# Swapping side chains on a minibinder for MraZ

The target was the transcriptional regulator MraZ from Oceanobacillus iheyensis: MFMGEFLHSIDTKGRIIVPSKFRDNLGSSFVVTRGLDKCLFAYPMDEWKILEEKLKQLPLTKKDARAFTRFFFSGAIECEVDKQGRINIPANLRNYAGLEKDCNVIGVSNRVEFWANDAWEDYVTESEDSFAEIAENLMDFDI

The starting design was a 63-residue minibinder: SSEEAIALLIEGMRLDRAFATLVILIQRKYGIDQEELNKEKEPEMKDFHKKLWPSVARKIKAL

Modelled complex:
Amino acid sequence: MFMGEFLHSIDTKGRIIVPSKFRDNLGSSFVVTRGLDKCLFAYPMDEWKILEEKLKQLPLTKKDARAFTRFFFSGAIECEVDKQGRINIPANLRNYAGLEKDCNVIGVSNRVEFWANDAWEDYVTESEDSFAEIAENLMDFDI
Amino acid sequence: SSEEAIALLIEGMRLDRAFATLVILIQRKYGIDQEELNKEKEPEMKDFHKKLWPSVARKIKAL
């Protein structure tokens, strides 16, 4: 389970701190790929295997199923956490998500997301403006 | 069909983020520390979008 937001900087070599709160559940190596809405998704290996098995069982005869699968797997890399608690995000993934300096690293249930800080703050601001609609869309949510 | 399964997977990913964003907004508004949330029993992953940490739920109900 991942939850919360953490601000960290990515350096010019593409190294960024993994928040200490996420390290145990991510493990020493995990998968990073392109995410929805110009961010990166990071999955623990066991969660990645679950996703991979779900997709492997789909007949890939449909254009949209193939496009989604290609989107997720063609950019996926295995990252290893170094002694300082950092991973190296390659240039193609940094360019996709606009990761240059300040990044927001957030927990989203079974995954972690890496965002450019400006993009994350814009997303949160838009969500704040539609907070009542978000709550109604979760109306079967037992609080 | 494979299209329906992909659509449900994407919708689940978006719902999980919408819920995580709501929790973050509550944390920002009420100054809830991530360490305090970590002391509480975590929701089961399959129920993430249906249940909250107790401290977050109490803050929402107080609104």

The binder's first helix lay across a hydrophobic patch around target Phe68, passed the acidic Asp37 and Glu113, and continued along the target helix bearing Tyr123 and Phe131. Its second helix reached both ends of the target chain, including Met1, Met3, Phe141 and Ile143.

All structures and binding effects here were computed, not measured, and may be mistaken. Each step was compared with the parent sequence, the best design up to that point, and only swaps that made a new parent were carried forward.

## Step 1: lysine 50 to arginine

Binder Lys50, in the second helix, shared a backbone hydrogen bond with target Asp142. Swapping it for arginine was predicted to be neutral. Arg50 kept the positive charge but had no lasting partner, suggesting that the original bond contributed little.

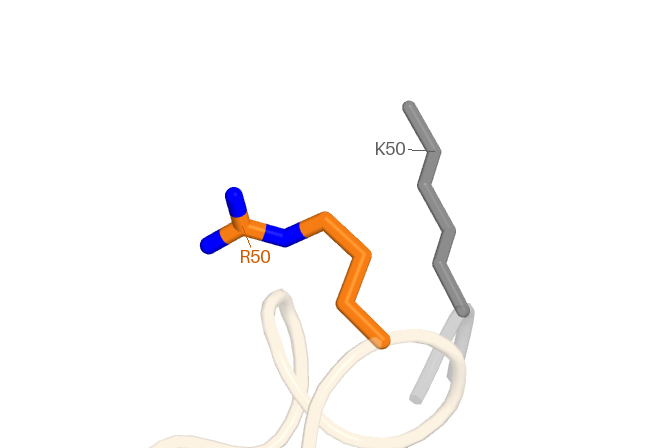
Lysine 50 to arginine, with the old binder overlaid on the new pose; close-ups show old side chains gray, new ones orange and target residues blue, though none was near enough here. In every panel, a dashed line is a polar contact in that particular model; only those that persist from model to model count as bonds in the text.

## Step 2: leucine 22 to methionine

Methionine replaced binder Leu22, which rested against target Phe131 and Leu138. The design ranked about the same. Met22 reached only Phe131, but another flexible hydrophobic side chain was apparently an adequate substitute.

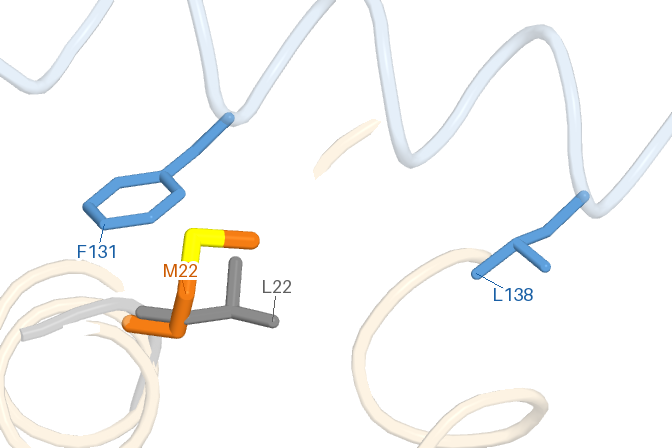
Leucine 22 to methionine, beside target Phe131 and Leu138.

## Step 3: arginine 14 to glutamine, aspartate 16 to proline

In the first helix, binder Arg14 touched target Leu36 and formed a salt bridge with Asp37, while binder Asp16 met target Ser109. With glutamine and proline in their places, predicted affinity was lower.

Gln14 kept only the Leu36 contact, Pro16 grazed the target, and the binder shifted. Either the missing charge pair or proline's tendency to disrupt helices could explain the loss.

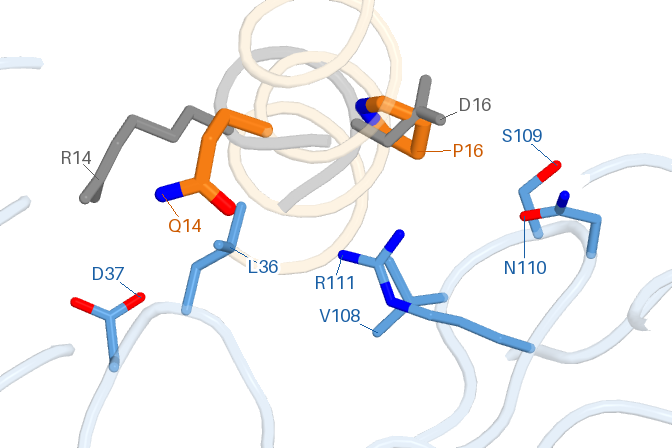
Arginine 14 to glutamine and aspartate 16 to proline, near target Leu36, Asp37, Val108 and Ser109.

## Step 4: lysine 41 to leucine, phenylalanine 48 to lysine

In the second helix, binder Lys41 had no stable target contact, whereas Phe48 lay against target Met1, Met3 and Ser109. The two swaps brought a large predicted gain, and this design became the parent sequence.

Leu41 only brushed target Met3, and Lys48 met target Ile143. Contacts changed elsewhere too, with binder Leu8 and Glu11 reaching target Phe141. The benefit may have come from resettling the helices, though this step alone could not assign it to either swap.

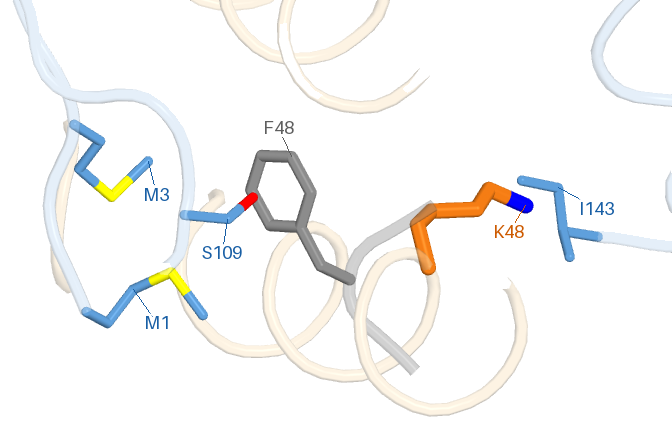
Phenylalanine 48 to lysine, with target Met1, Met3, Ser109 and Ile143.

## Step 5: arginine 17 to tyrosine, leucine 25 to tryptophan

Binder Arg17 formed salt bridges with target Asp37 and Glu113 and a hydrogen bond to the Leu36 backbone. Binder Leu25 touched target Val124, Glu128 and Phe131. With aromatic residues at both positions, the design ranked far worse.

Tyr17 hydrogen-bonded to Asp37 but lost both salt bridges and the backbone bond, while Trp25 kept leucine's neighbors. Removing a positive charge between two acids was the likelier cause, although tryptophan's bulk may have contributed.

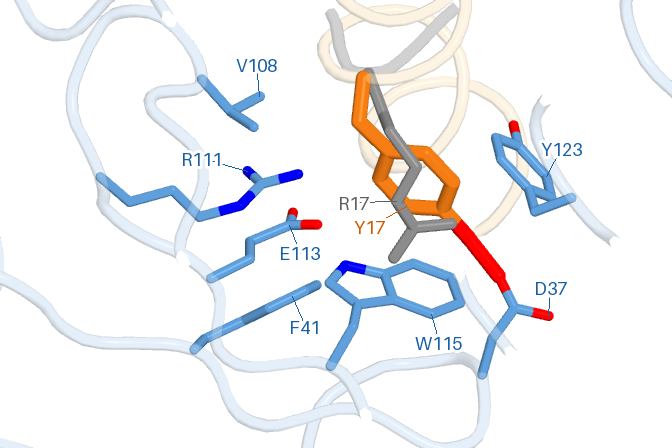
Arginine 17 to tyrosine, among target Asp37, Glu113, Trp115 and Tyr123.

## Step 6: leucine 9 to tyrosine, serine 55 to valine

Binder Leu9 touched target Leu58, and binder Ser55 sat against target Phe141, hydrogen-bonding to its backbone. The predicted effect of swapping both was strongly negative.

Tyr9 spread across target Lys54, Leu55, Leu58 and Phe68, but Val55 lost contact. Valine has no hydroxyl to form serine's bond, and partly burying tyrosine's hydroxyl may also have been costly.

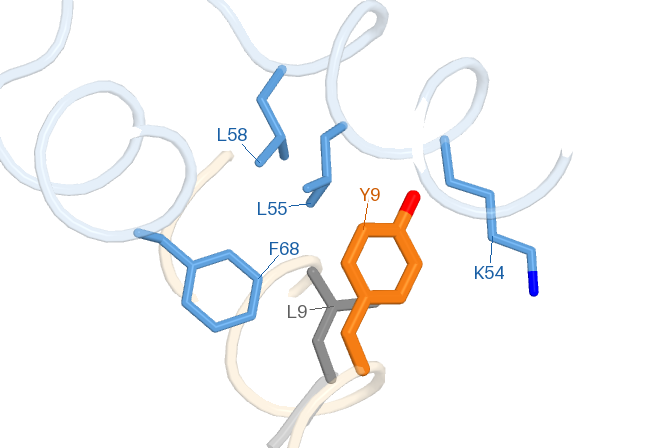
Leucine 9 to tyrosine, with target Lys54, Leu55, Leu58 and Phe68.

## Step 7: leucine 15 to lysine, glutamine 34 to asparagine

Binder Leu15 nestled against target Asn137, Leu138 and Phe141. Binder Gln34 bonded to the backbone of target Met3 and touched Phe6 and Lys21. Together, the swaps were predicted to be deleterious.

Lys15 scarcely reached Leu138, and Asn34 retained only Phe6. A charge probably suited the largely hydrophobic patch poorly, and the shorter amide may have fallen short of the backbone.

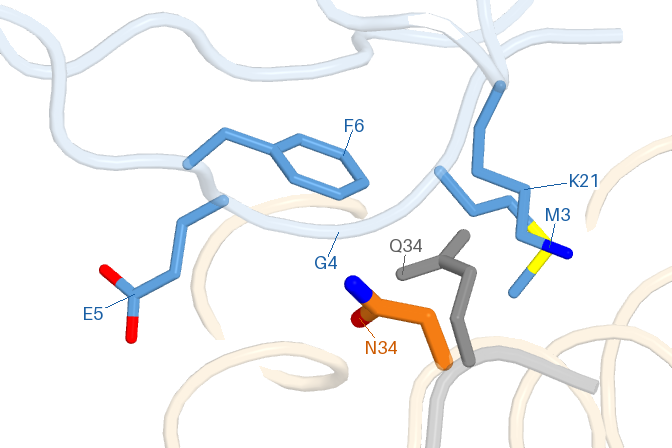
Glutamine 34 to asparagine, near target Met3, Phe6 and Lys21.

## Step 8: glutamate 11 to methionine, leucine 52 to tyrosine

Binder Glu11 and Leu52 both contacted target Phe141, and the leucine also reached Ile143. Introducing methionine and tyrosine gave a large predicted loss. Met11 stayed against Phe141, while Tyr52 made only glancing contact. The larger, more polar ring may have fitted badly, though neither swap was tried alone.

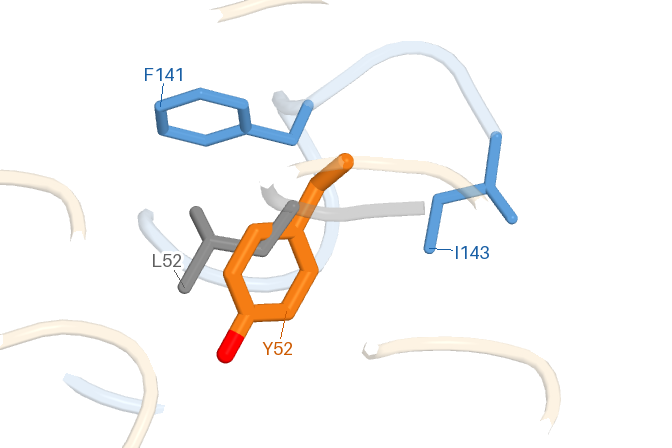
Leucine 52 to tyrosine, beside target Phe141 and Ile143.

## Step 9: leucine 41 to phenylalanine, valine 56 to tyrosine

Binder Leu41 lightly touched target Met3, and binder Val56 leaned on target Phe141. Predicted affinity was much lower after both became aromatic.

The new residues kept those partners, but binder Leu8 and Glu11 lost contact with Phe141. Extra bulk may have disturbed how the two helices met the target's tail.

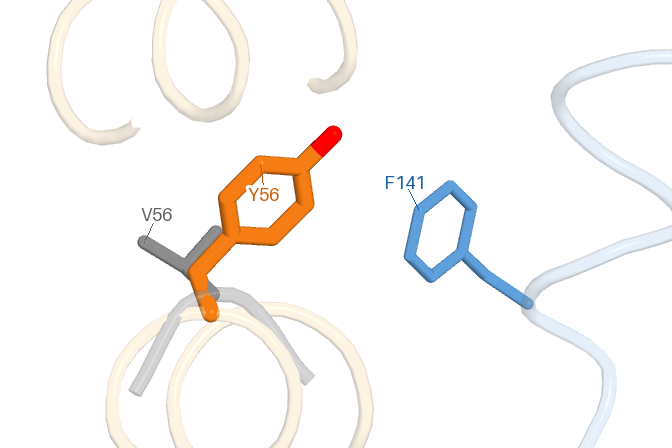
Valine 56 to tyrosine, beside target Phe141.

## Step 10: glutamate 11 to lysine, serine 55 to arginine

Binder Glu11 and Ser55 both lay against target Phe141, with the serine also bonding to its backbone. The version with positive charges at both sites ranked far worse.

Lys11 hardly reached Phe141, and Arg55 had no consistent partner. As in step 6, losing serine's hydrogen bond was a plausible cause, again entangled with another swap.

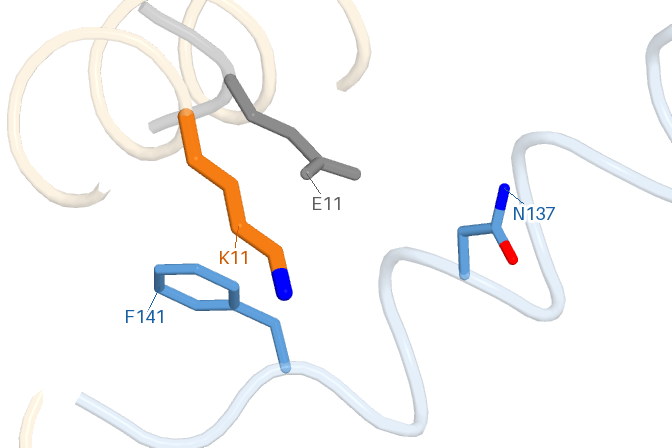
Glutamate 11 to lysine, near target Asn137 and Phe141.

## Step 11: glutamine 34 to isoleucine

Isoleucine replaced binder Gln34, which bonded to the target's Met3 backbone and touched Phe6 and Lys21. The predicted effect was negative. Ile34 held none of these contacts, suggesting that this parent benefited from a long polar side chain there.

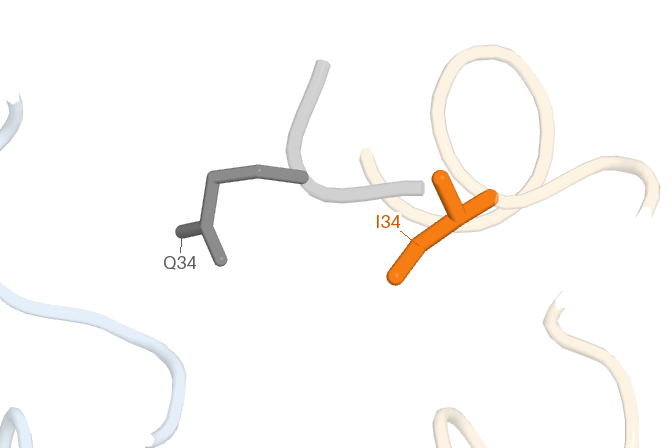
Glutamine 34 to isoleucine, with the old binder overlaid on the new pose and no target residue near enough to draw.

## Step 12: lysine 48 to phenylalanine

Binder Lys48, which touched target Ile143, was returned to its original phenylalanine. Predicted affinity was higher, making this the new parent sequence.

Phe48 contacted target Leu138 and Ile143, hydrophobic partners that probably suited a ring better than a charged side chain. The reversal also pointed to leucine 41 as the source of the predicted gain in step 4.

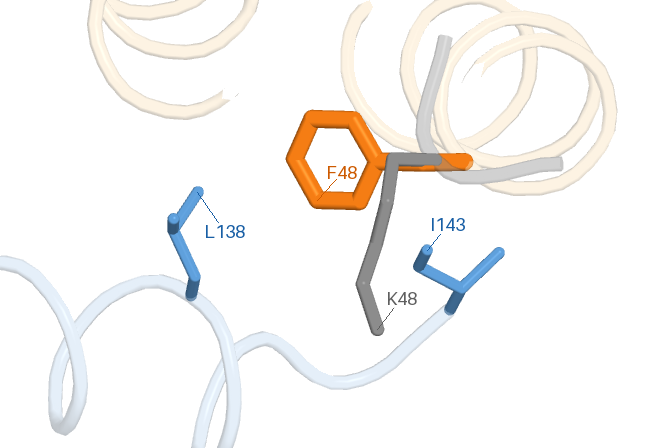
Lysine 48 to phenylalanine, with target Leu138 and Ile143.

## Step 13: leucine 9 to phenylalanine, leucine 25 to isoleucine

In the new parent, binder Leu9 touched target Leu58 and Phe68, while binder Leu25 met target Val124, Ser127, Glu128 and Phe131. Swapping both left the ranking essentially unchanged.

Phe9 added target Leu51, Lys54 and Leu55, and Ile25 lost Ser127. Position 9 apparently had room for a ring, but its wider reach brought no net predicted benefit.

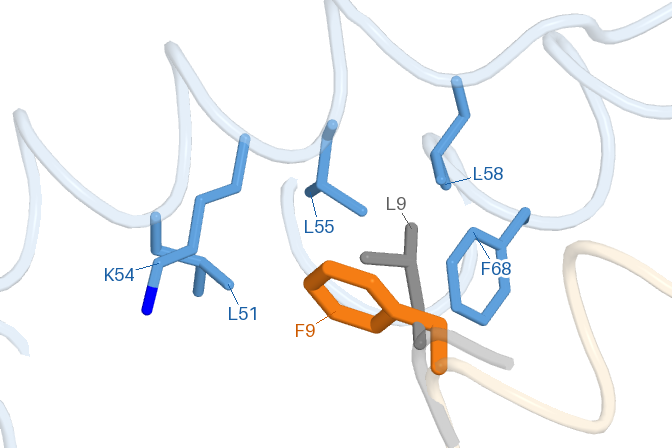
Leucine 9 to phenylalanine, among target Leu51, Lys54, Leu55, Leu58 and Phe68.

## Step 14: leucine 25 to isoleucine, glutamine 34 to asparagine

Binder Leu25 lay along the target helix from Val124 to Phe131. Binder Gln34 now touched target Gly4 and bonded to the Glu5 backbone. This pair of swaps was predicted to be neutral.

Ile25 kept most of leucine's contacts, while Asn34 came away from the target. Glutamine's contacts differed from those in the previous parent and may have mattered less here.

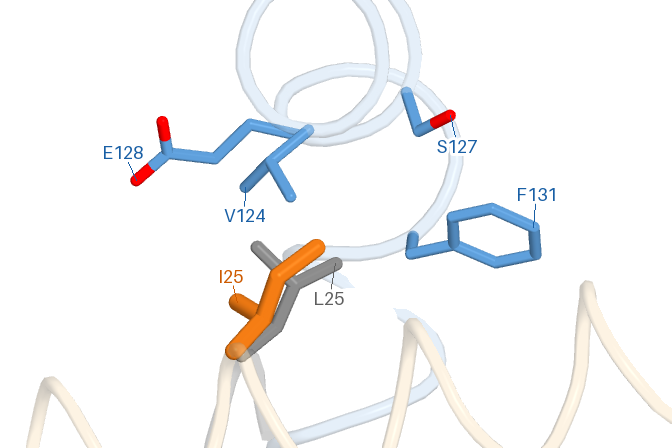
Leucine 25 to isoleucine, with target Val124, Ser127, Glu128 and Phe131.

## Step 15: methionine 45 to alanine

Binder Met45, which contacted target Met1, Met3 and Ser109, was trimmed to alanine. Predicted affinity hardly moved. Ala45 still touched both methionines, so the longer side chain seemed dispensable.

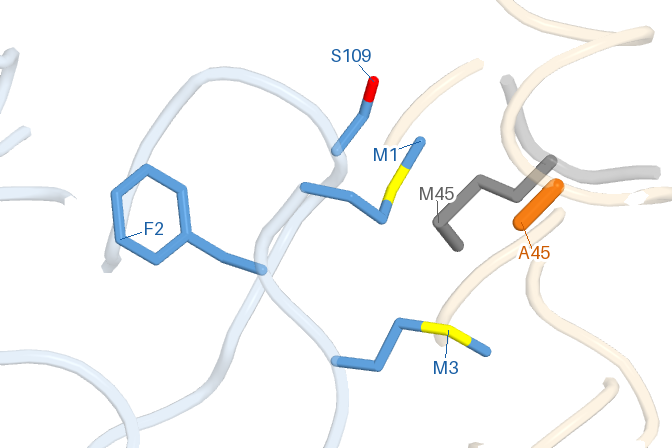
Methionine 45 to alanine, near target Met1, Phe2, Met3 and Ser109.

## Step 16: threonine 21 to asparagine, tryptophan 53 to tyrosine

Binder Thr21 rested on target Tyr123, and binder Trp53 on target Lys54. Replacing them was predicted to be strongly deleterious.

Asn21 kept Tyr123, added target Trp120 and hydrogen-bonded to Ser127, while Tyr53 only skimmed target Lys54 and Arg111. These contacts did not readily explain so large a loss. Asparagine's weak preference for helices or the smaller ring at 53 might have been responsible.

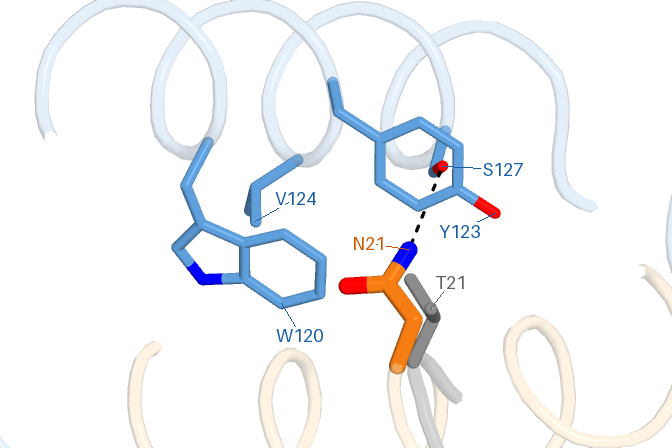
Threonine 21 to asparagine, beside target Trp120, Tyr123, Val124 and Ser127.

## Step 17: arginine 14 to lysine, arginine 58 to tyrosine

Binder Arg14 formed a salt bridge with target Asp37, while binder Arg58 had no regular target partner. With lysine and tyrosine, the design ranked level with its parent.

Lys14 touched target Leu36 without the bridge, and Tyr58 stayed off the interface. That bridge therefore looked optional, making proline the stronger suspect in step 3, although lysine, unlike glutamine, preserved the charge.

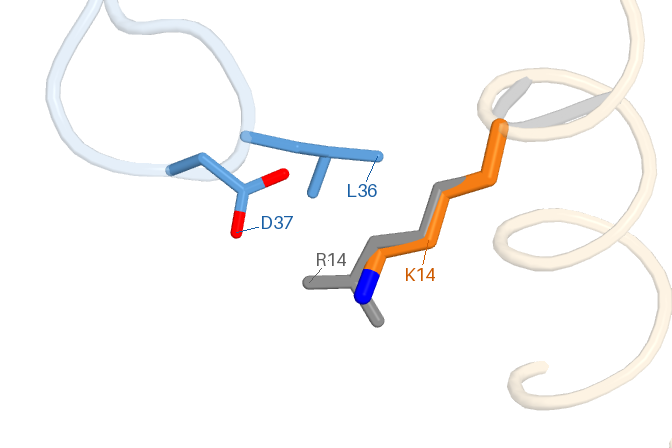
Arginine 14 to lysine, with target Leu36 and Asp37.

## Step 18: leucine 25 to isoleucine

Binder Leu25, against target Val124, Ser127, Glu128 and Phe131, was changed to isoleucine on its own. There was no clear predicted gain or loss. Ile25 again gave up only Ser127, suggesting that either isomer could cover this surface.

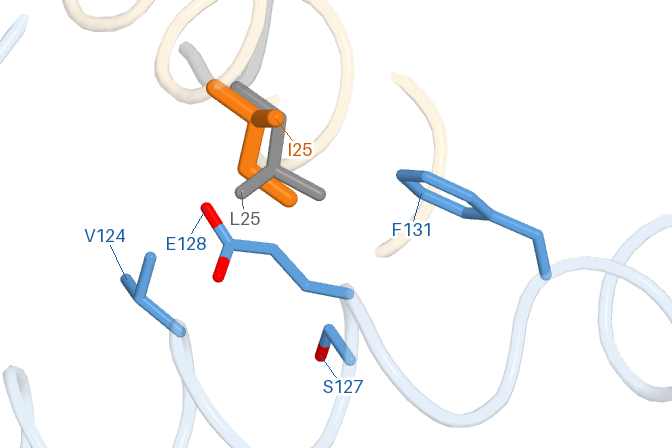
Leucine 25 to isoleucine, alongside target Val124, Ser127, Glu128 and Phe131.

## Step 19: lysine 46 to isoleucine, leucine 52 to glutamine

Binder Lys46 touched target Met1, and binder Leu52 pressed against target Phe141. After the two swaps, predicted affinity was far lower.

Ile46 retained Met1, but Gln52 lost the target. Together with step 8, this suggested that Phe141 favored an aliphatic partner at 52, though both steps included a second swap.

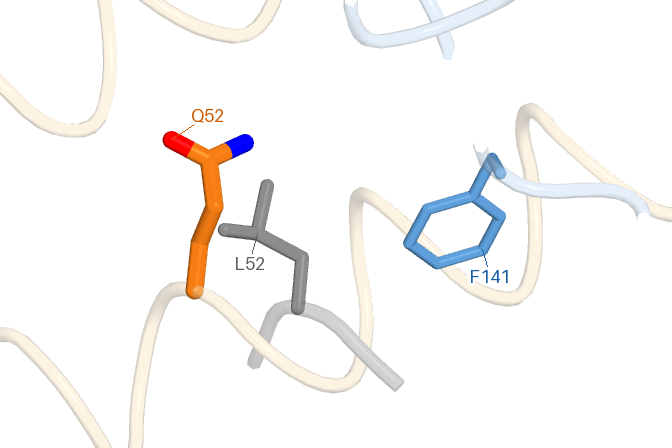
Leucine 52 to glutamine, near target Phe141.

## The final design: lysine 41 to leucine

The best design was the parent sequence from step 12: SSEEAIALLIEGMRLDRAFATLVILIQRKYGIDQEELNKELEPEMKDFHKKLWPSVARKIKAL

It ranked far better than the start, with a confidently predicted interface, yet differed only by lysine 41 to leucine. Leu41 made no firm target contact, so direct packing did not explain the gain. It may instead have changed how the second helix settled, since binder Phe48 moved from the target's N-terminal methionines to its C-terminal tail.

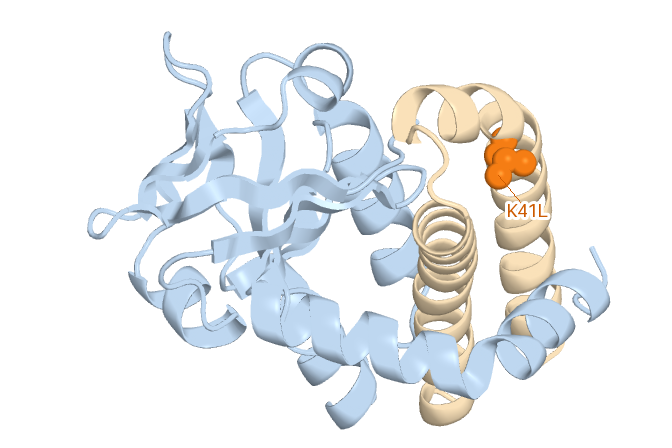
The final complex, with the target pale blue, the binder pale orange and the lysine 41 to leucine swap as orange spheres.

## What MraZ wants from a binder

Along the first helix, the predictions favored hydrophobic coverage. Binder Ile6, Leu9, Ile10 and Met13 covered the patch around target Leu36 and Phe68, while binder Leu22 and Leu25 met target Phe131. Between them, target Asp37 and Glu113 appeared to want arginine at binder position 17. Binder Arg28 paired with target Glu5 and Glu121, but was never varied.

The predictions also favored leucine over lysine at binder position 41 and phenylalanine over lysine at 48. The target's tail around Leu138 and Phe141 seemed especially sensitive, and was best served by binder Leu15, Leu52 and Val56, with a small hydrogen-bonding serine at 55. Glutamine was the safest choice at 34, while conservative swaps at 14, 22, 25 and 50, and alanine at 45, were tolerated.

The predictions argued against positive charges at binder positions 11, 15 and 55, tyrosine at 52 or 56, glutamine at 52, proline within the first helix, and replacing Thr21 and Trp53 together. These warnings all came from paired swaps, so each individual residue's share remained uncertain.